# Designing a nanobody against a HicB family antitoxin

A tryptophan on a strand is the landmark of this site on a bacterial type II toxin-antitoxin system HicB family antitoxin. The site runs across neighbouring strands to a helix, mixing hydrophobic and acidic side chains. All structures and binding outcomes here come from computation, not experiment.

Target sequence: MTTKSRPKSLRLTAEVWKEGSMYTAYCRELDLASCGRTIEEAWNNLREVFQIFLKETSQKGTLKELLAEAGLMDQGDRIGRPEHFIGHLELPLPS

Starting nanobody (VHH): QVQLVESGGGLVQPGRSLRLSCAASGYSISFLAMAWYRQAPGKQRELVASIFGNGNTNYADSVKGRFTISRDNGKNTVYLQMNSLKPEDTAVYYCNVRFHDYWGQGTQVTVSS

Numbering is sequential along each chain, with no antibody scheme. The nanobody's CDR1 meets the target's helix and D31, CDR2 lies against the A33 to C35 strand and the helix, and CDR3 reaches W17, E19 and D31. Each mutant is made from, and compared with, the working design, the best so far.

## 1. Positions 54 and 98

Swapping N to H at position 54 and R to H at position 98 is predicted to weaken binding greatly. The nanobody's N54 hydrogen-bonds to target S34 and E48, and its R98 forms a salt bridge with target E19. Histidine is shorter than arginine and mostly uncharged, so that bridge may be lost, but the mutant has no reliable pose and neither swap can be singled out.

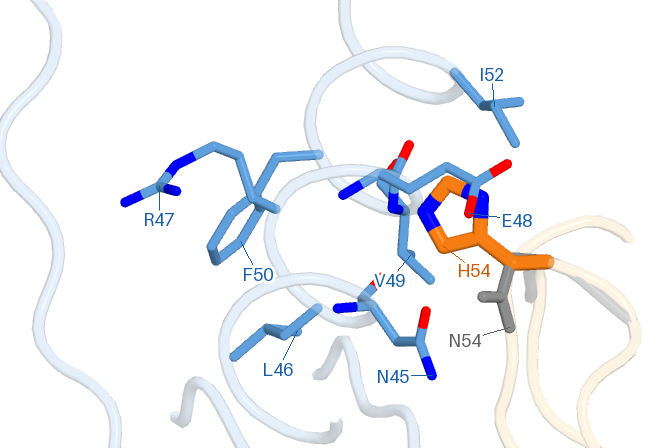
N to H at position 54, overlaid on the earlier pose near target E48 and V49, with the old side chain gray, the new one orange and target residues blue. Only one of the repeated predictions is pictured each time, with dashes for its possible hydrogen bonds; the text goes by what most predictions agree on, which may be fewer bonds.

## 2. Position 52

F to V at position 52 scores far below the working design. The CDR2 phenylalanine rests on target A33, S34 and C35. The mutant cannot be placed with confidence, plausibly because valine is too small to cover that strand.

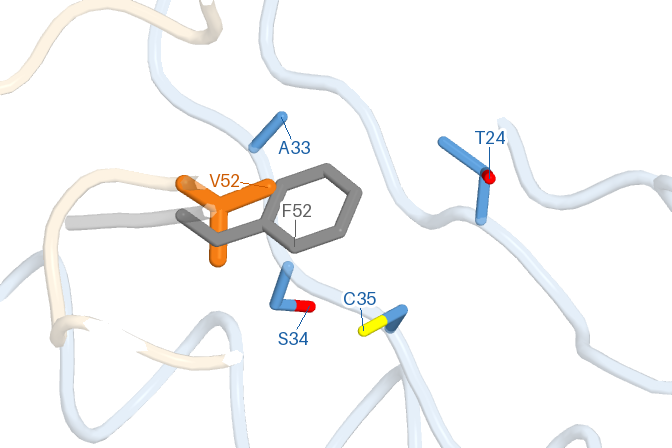
F to V at position 52, beside target A33, S34 and C35.

## 3. Positions 52 and 54

With F to L at position 52 and N to S at position 54, the mutant scores far lower. Both CDR2 side chains shrink, one over the target's A33 to C35 and the other by its S34, E48 and V49. No dependable pose shows which matters more.

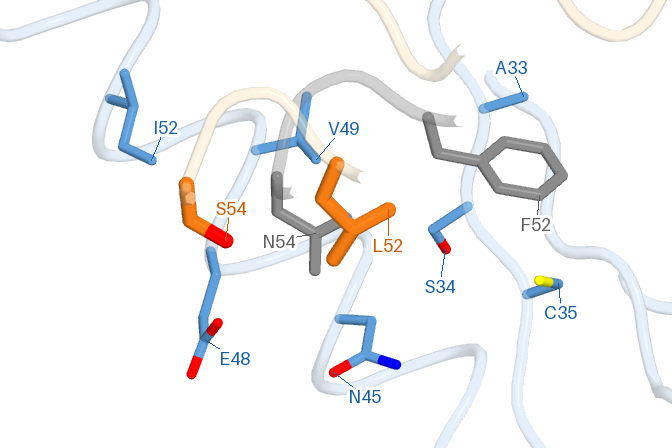
F to L at position 52 and N to S at position 54, near target S34, C35 and E48.

## 4. Positions 53 and 99

G to N at position 53 with F to W at position 99 is predicted to weaken binding. The glycine only grazes target A33, V49 and I52, while the CDR3 phenylalanine sits against target W17, T24, Y26 and A33. Either larger residue might crowd the interface, though the pose is too uncertain to tell.

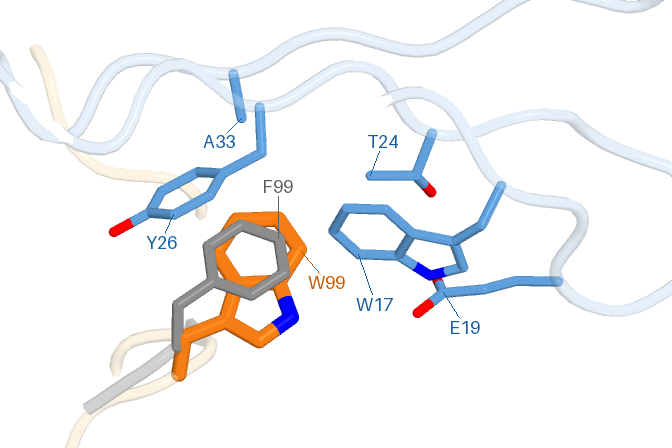
F to W at position 99, among target W17, T24, Y26 and A33.

## 5. Position 54

N to V at position 54 leaves predicted binding about the same, and is not kept. Valine gives up the hydrogen bonds to target S34 and E48 but still lies against E48 and V49. The nanobody's F31 trades target T57 for L32, and its F52 gains target T24. Those hydrogen bonds appear replaceable.

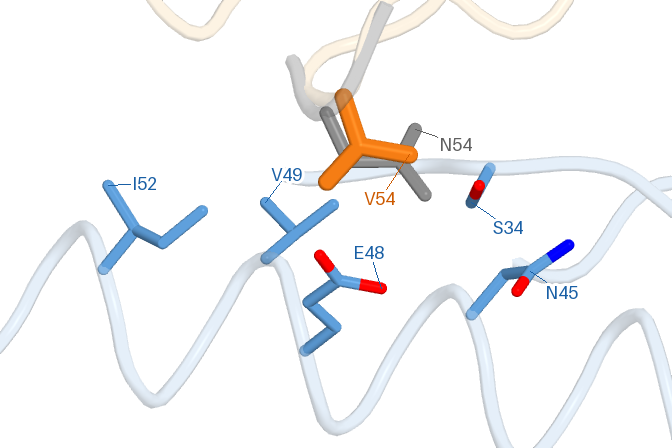
N to V at position 54, near target S34, E48 and V49.

## 6. Positions 57 and 99

A mutant carrying T to S at position 57 and F to L at position 99 scores below the working design, and its pose is unresolved. The threonine only brushes target M22 and C35. Losing the ring beside target W17 and Y26 seems the likelier cost, but the swaps are not separated.

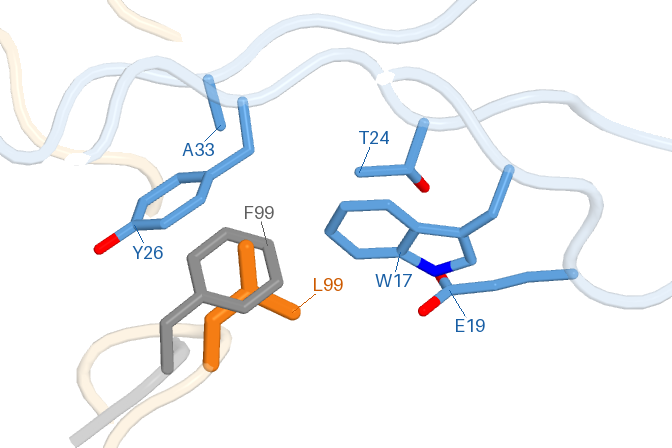
F to L at position 99, near target W17 and Y26.

## 7. Position 98

R to F at position 98 is predicted to weaken binding. No trustworthy pose emerges, but phenylalanine cannot replace arginine's salt bridge to target E19, which suggests that the charge is useful.

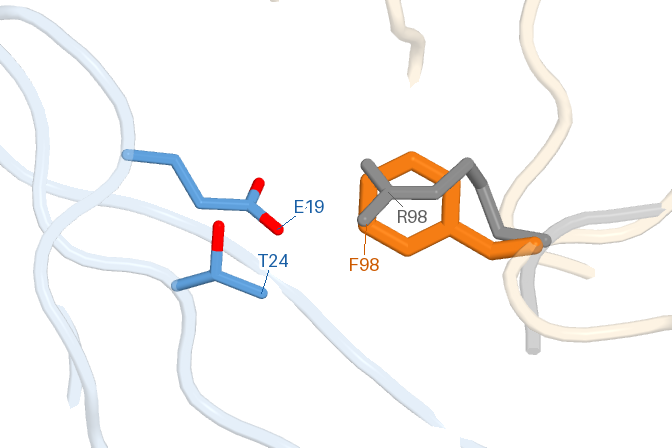
R to F at position 98, overlaid on the earlier pose by target E19 and T24.

## 8. Position 32

L to E at position 32 scores level with the working design, which stays. The CDR1 leucine rests on target D31, whereas glutamate hardly reaches it. Keeping the like charges apart may limit any penalty.

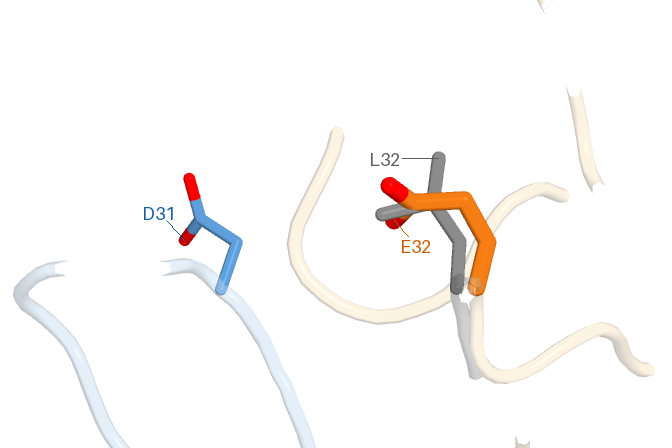
L to E at position 32, beside target D31.

## 9. Position 54

Swapping N to I at position 54 makes little difference to predicted binding and is not adopted. Isoleucine contacts target N45, E48 and V49, and the nanobody's F31 and F52 adjust as they do with valine. Nanobody N56 gains a hydrogen bond to target S34, perhaps helping to offset those lost.

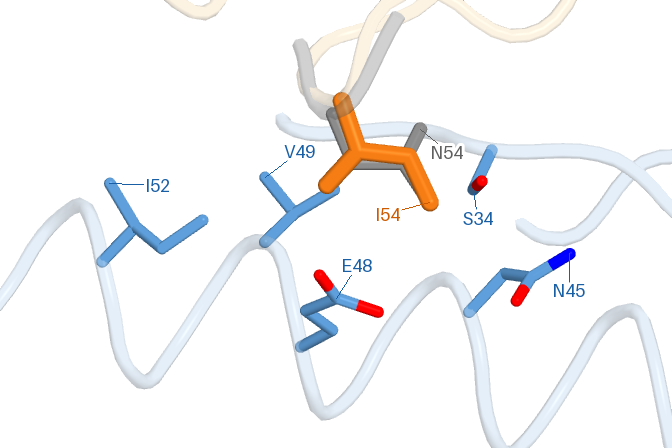
N to I at position 54, near target N45, E48 and V49.

## 10. Positions 31 and 53

F to L at position 31 with G to M at position 53 scores about even, so neither is kept. The phenylalanine covers target I52, F53, E56 and T57, while leucine reaches only F53. Methionine meets target V49, I52 and F53, possibly making up that helix coverage. Nanobody N56 gains a hydrogen bond to target S34, and nanobody N54 stops packing against target E48.

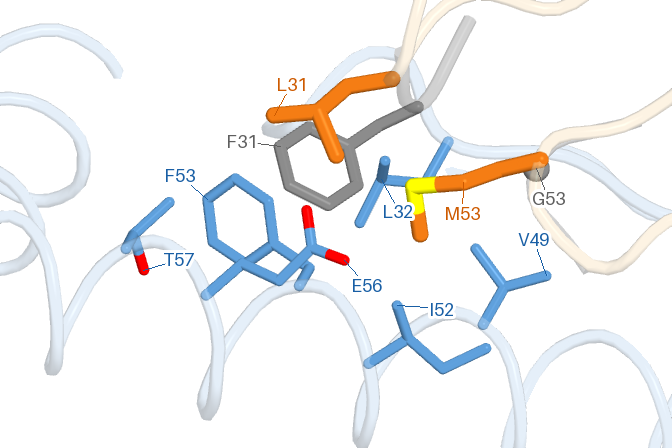
F to L at position 31 and G to M at position 53, near target V49, I52 and F53.

## 11. Position 58

N to M at position 58 is predicted to strengthen binding, and this mutant becomes the working design. Asparagine touches only target M22, but methionine spans E19, M22 and C35. The longer, flexible hydrophobic chain probably suits this sulfur-containing patch, even though nanobody F31 loses target T57.

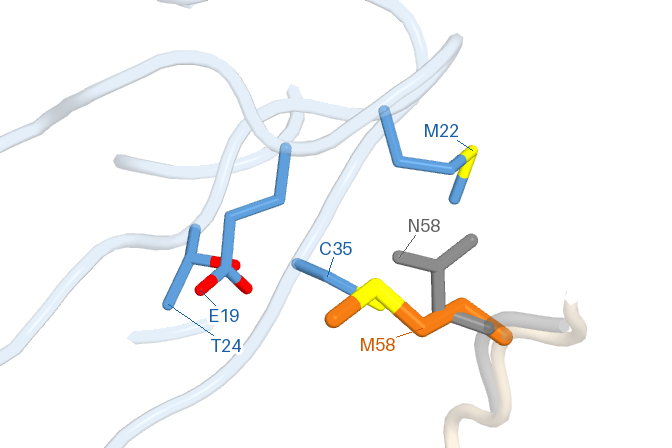
N to M at position 58, near target E19, M22 and C35.

## 12. Position 31

F to H at position 31 scores far below the working design. The pose shifts, and histidine leaves the target's I52, F53 and E56 to rest on Y26, hydrogen-bond to D31 and pair backbone to backbone with A33. These new contacts seem a poor exchange for hydrophobic packing on the helix.

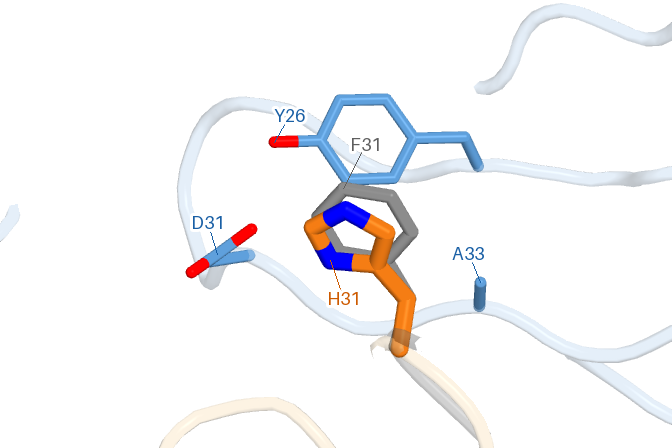
F to H at position 31 near target Y26, D31 and A33, with the old nanobody overlaid on the new pose.

## 13. Position 58

M to S at position 58 is predicted to weaken binding. Serine keeps only target M22, dropping E19 and C35. Nanobody N56 loses its hydrogen bond to the target's C35 backbone, while nanobody F31 regains target T57. Like asparagine, serine appears too short and polar for this patch.

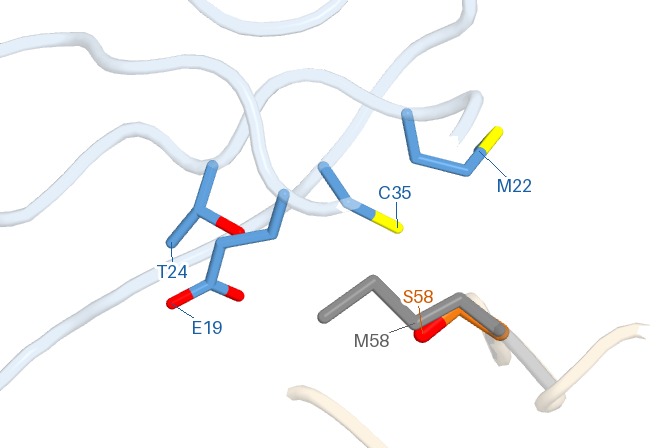
M to S at position 58, near target E19, M22 and C35.

## 14. Position 53

G to P at position 53 scores far above the working design and is carried forward. Glycine skims target A33 and V49, and proline settles against V49. That modest change hardly explains so large a gain. Proline may also stiffen CDR2 in a shape that fits.

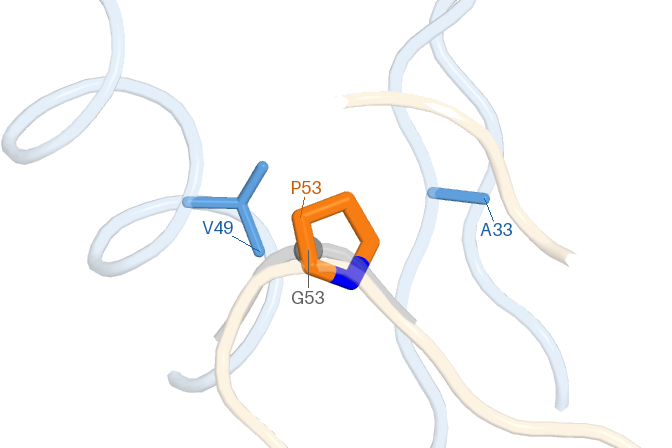
G to P at position 53, beside target A33 and V49.

## 15. Positions 33 and 53

Together, A to F at position 33 and P to V at position 53 are predicted to weaken binding sharply, with no convincing pose. The nanobody's A33 only just meets the target's A33, so a ring may not fit there. Removing the proline against target V49 could also be responsible.

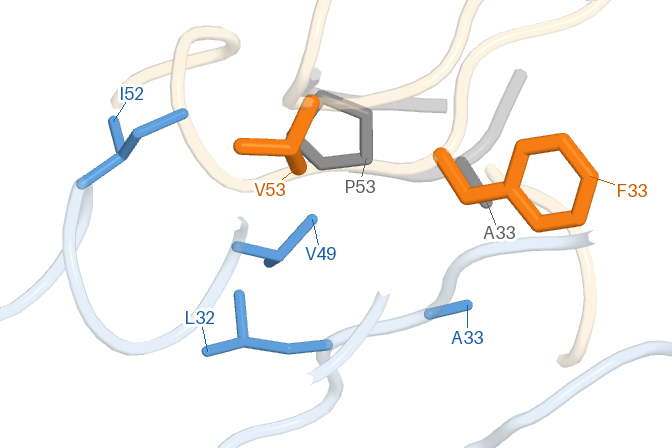
A to F at position 33 and P to V at position 53, near target A33 and V49.

## 16. Position 52

F to L at position 52, this time alone, scores far lower. The mutant's placement is uncertain. Leucine is hydrophobic but has no flat ring to lay over target A33, S34 and C35, so hydrophobicity alone seems insufficient.

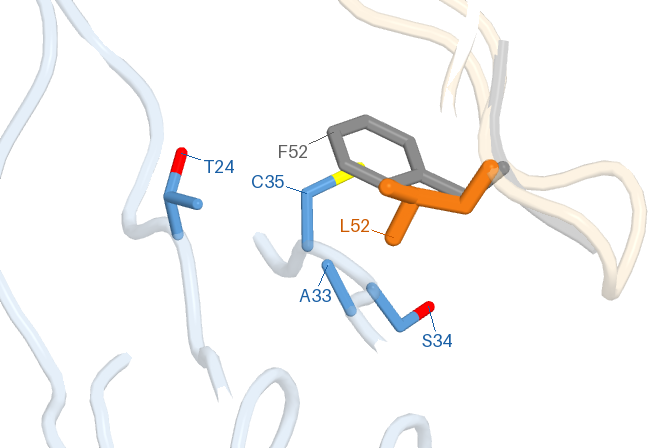
F to L at position 52, overlaid on the earlier pose by target A33, S34 and C35.

## 17. Position 52

Swapping F to R at position 52 is predicted to weaken binding severely, again without a reliable pose. Arginine is large but would put a charge on the target's uncharged A33 to C35. With valine and leucine, this points to a preference for the aromatic ring.

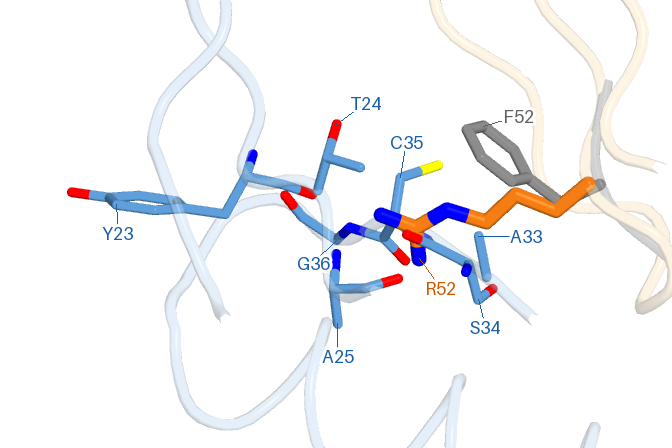
R replacing F at position 52, overlaid on the earlier pose near target T24, A33, S34 and C35.

## 18. Positions 30 and 32

S to R at position 30 with L to K at position 32 scores above the working design, and both are kept. Serine has no lasting target contact, and leucine by now only grazes target D31. Arginine forms a salt bridge with target E56, and lysine forms one with target D31. Complementing these acids probably helps, though neither swap is tested alone.

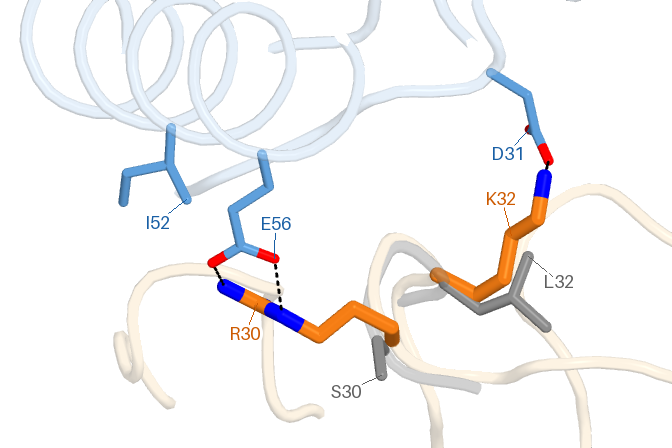
S to R at position 30 and L to K at position 32, near target E56 and D31.

## What the target wants

This last mutant is the best overall. It carries R30, K32, P53 and M58, scores far above the start and has a confidently predicted interface.

Final nanobody: QVQLVESGGGLVQPGRSLRLSCAASGYSIRFKAMAWYRQAPGKQRELVASIFPNGNTMYADSVKGRFTISRDNGKNTVYLQMNSLKPEDTAVYYCNVRFHDYWGQGTQVTVSS

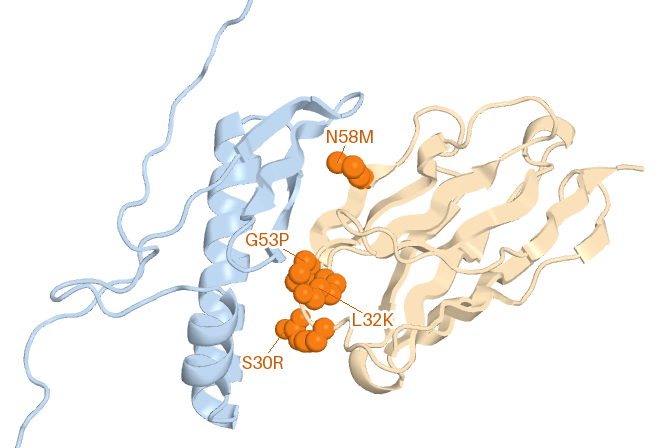
The final complex, with the target pale blue, the nanobody pale orange and side chains changed from the start as orange spheres.

The predictions favor a hydrophobic centre on the nanobody, with F52 on the target's A33 to C35 strand and F31 on the helix at target I52 and F53. Nanobody F99, against target W17 and Y26, also looks worth keeping, although it is only changed in paired swaps. In CDR2, they favor proline at position 53 against target V49 and methionine at 58 over target M22 and C35. Position 54 accepts asparagine, valine or isoleucine.

Around that centre, the predictions favor positive charges facing the target's acids: nanobody R98 to E19 and, as a pair, R30 to E56 and K32 to D31. Nanobody H100 also hydrogen-bonds to target D31, but is never varied. They argue against valine, leucine or arginine at position 52, histidine at 31, short polar side chains at 58 and giving up the charge at 98.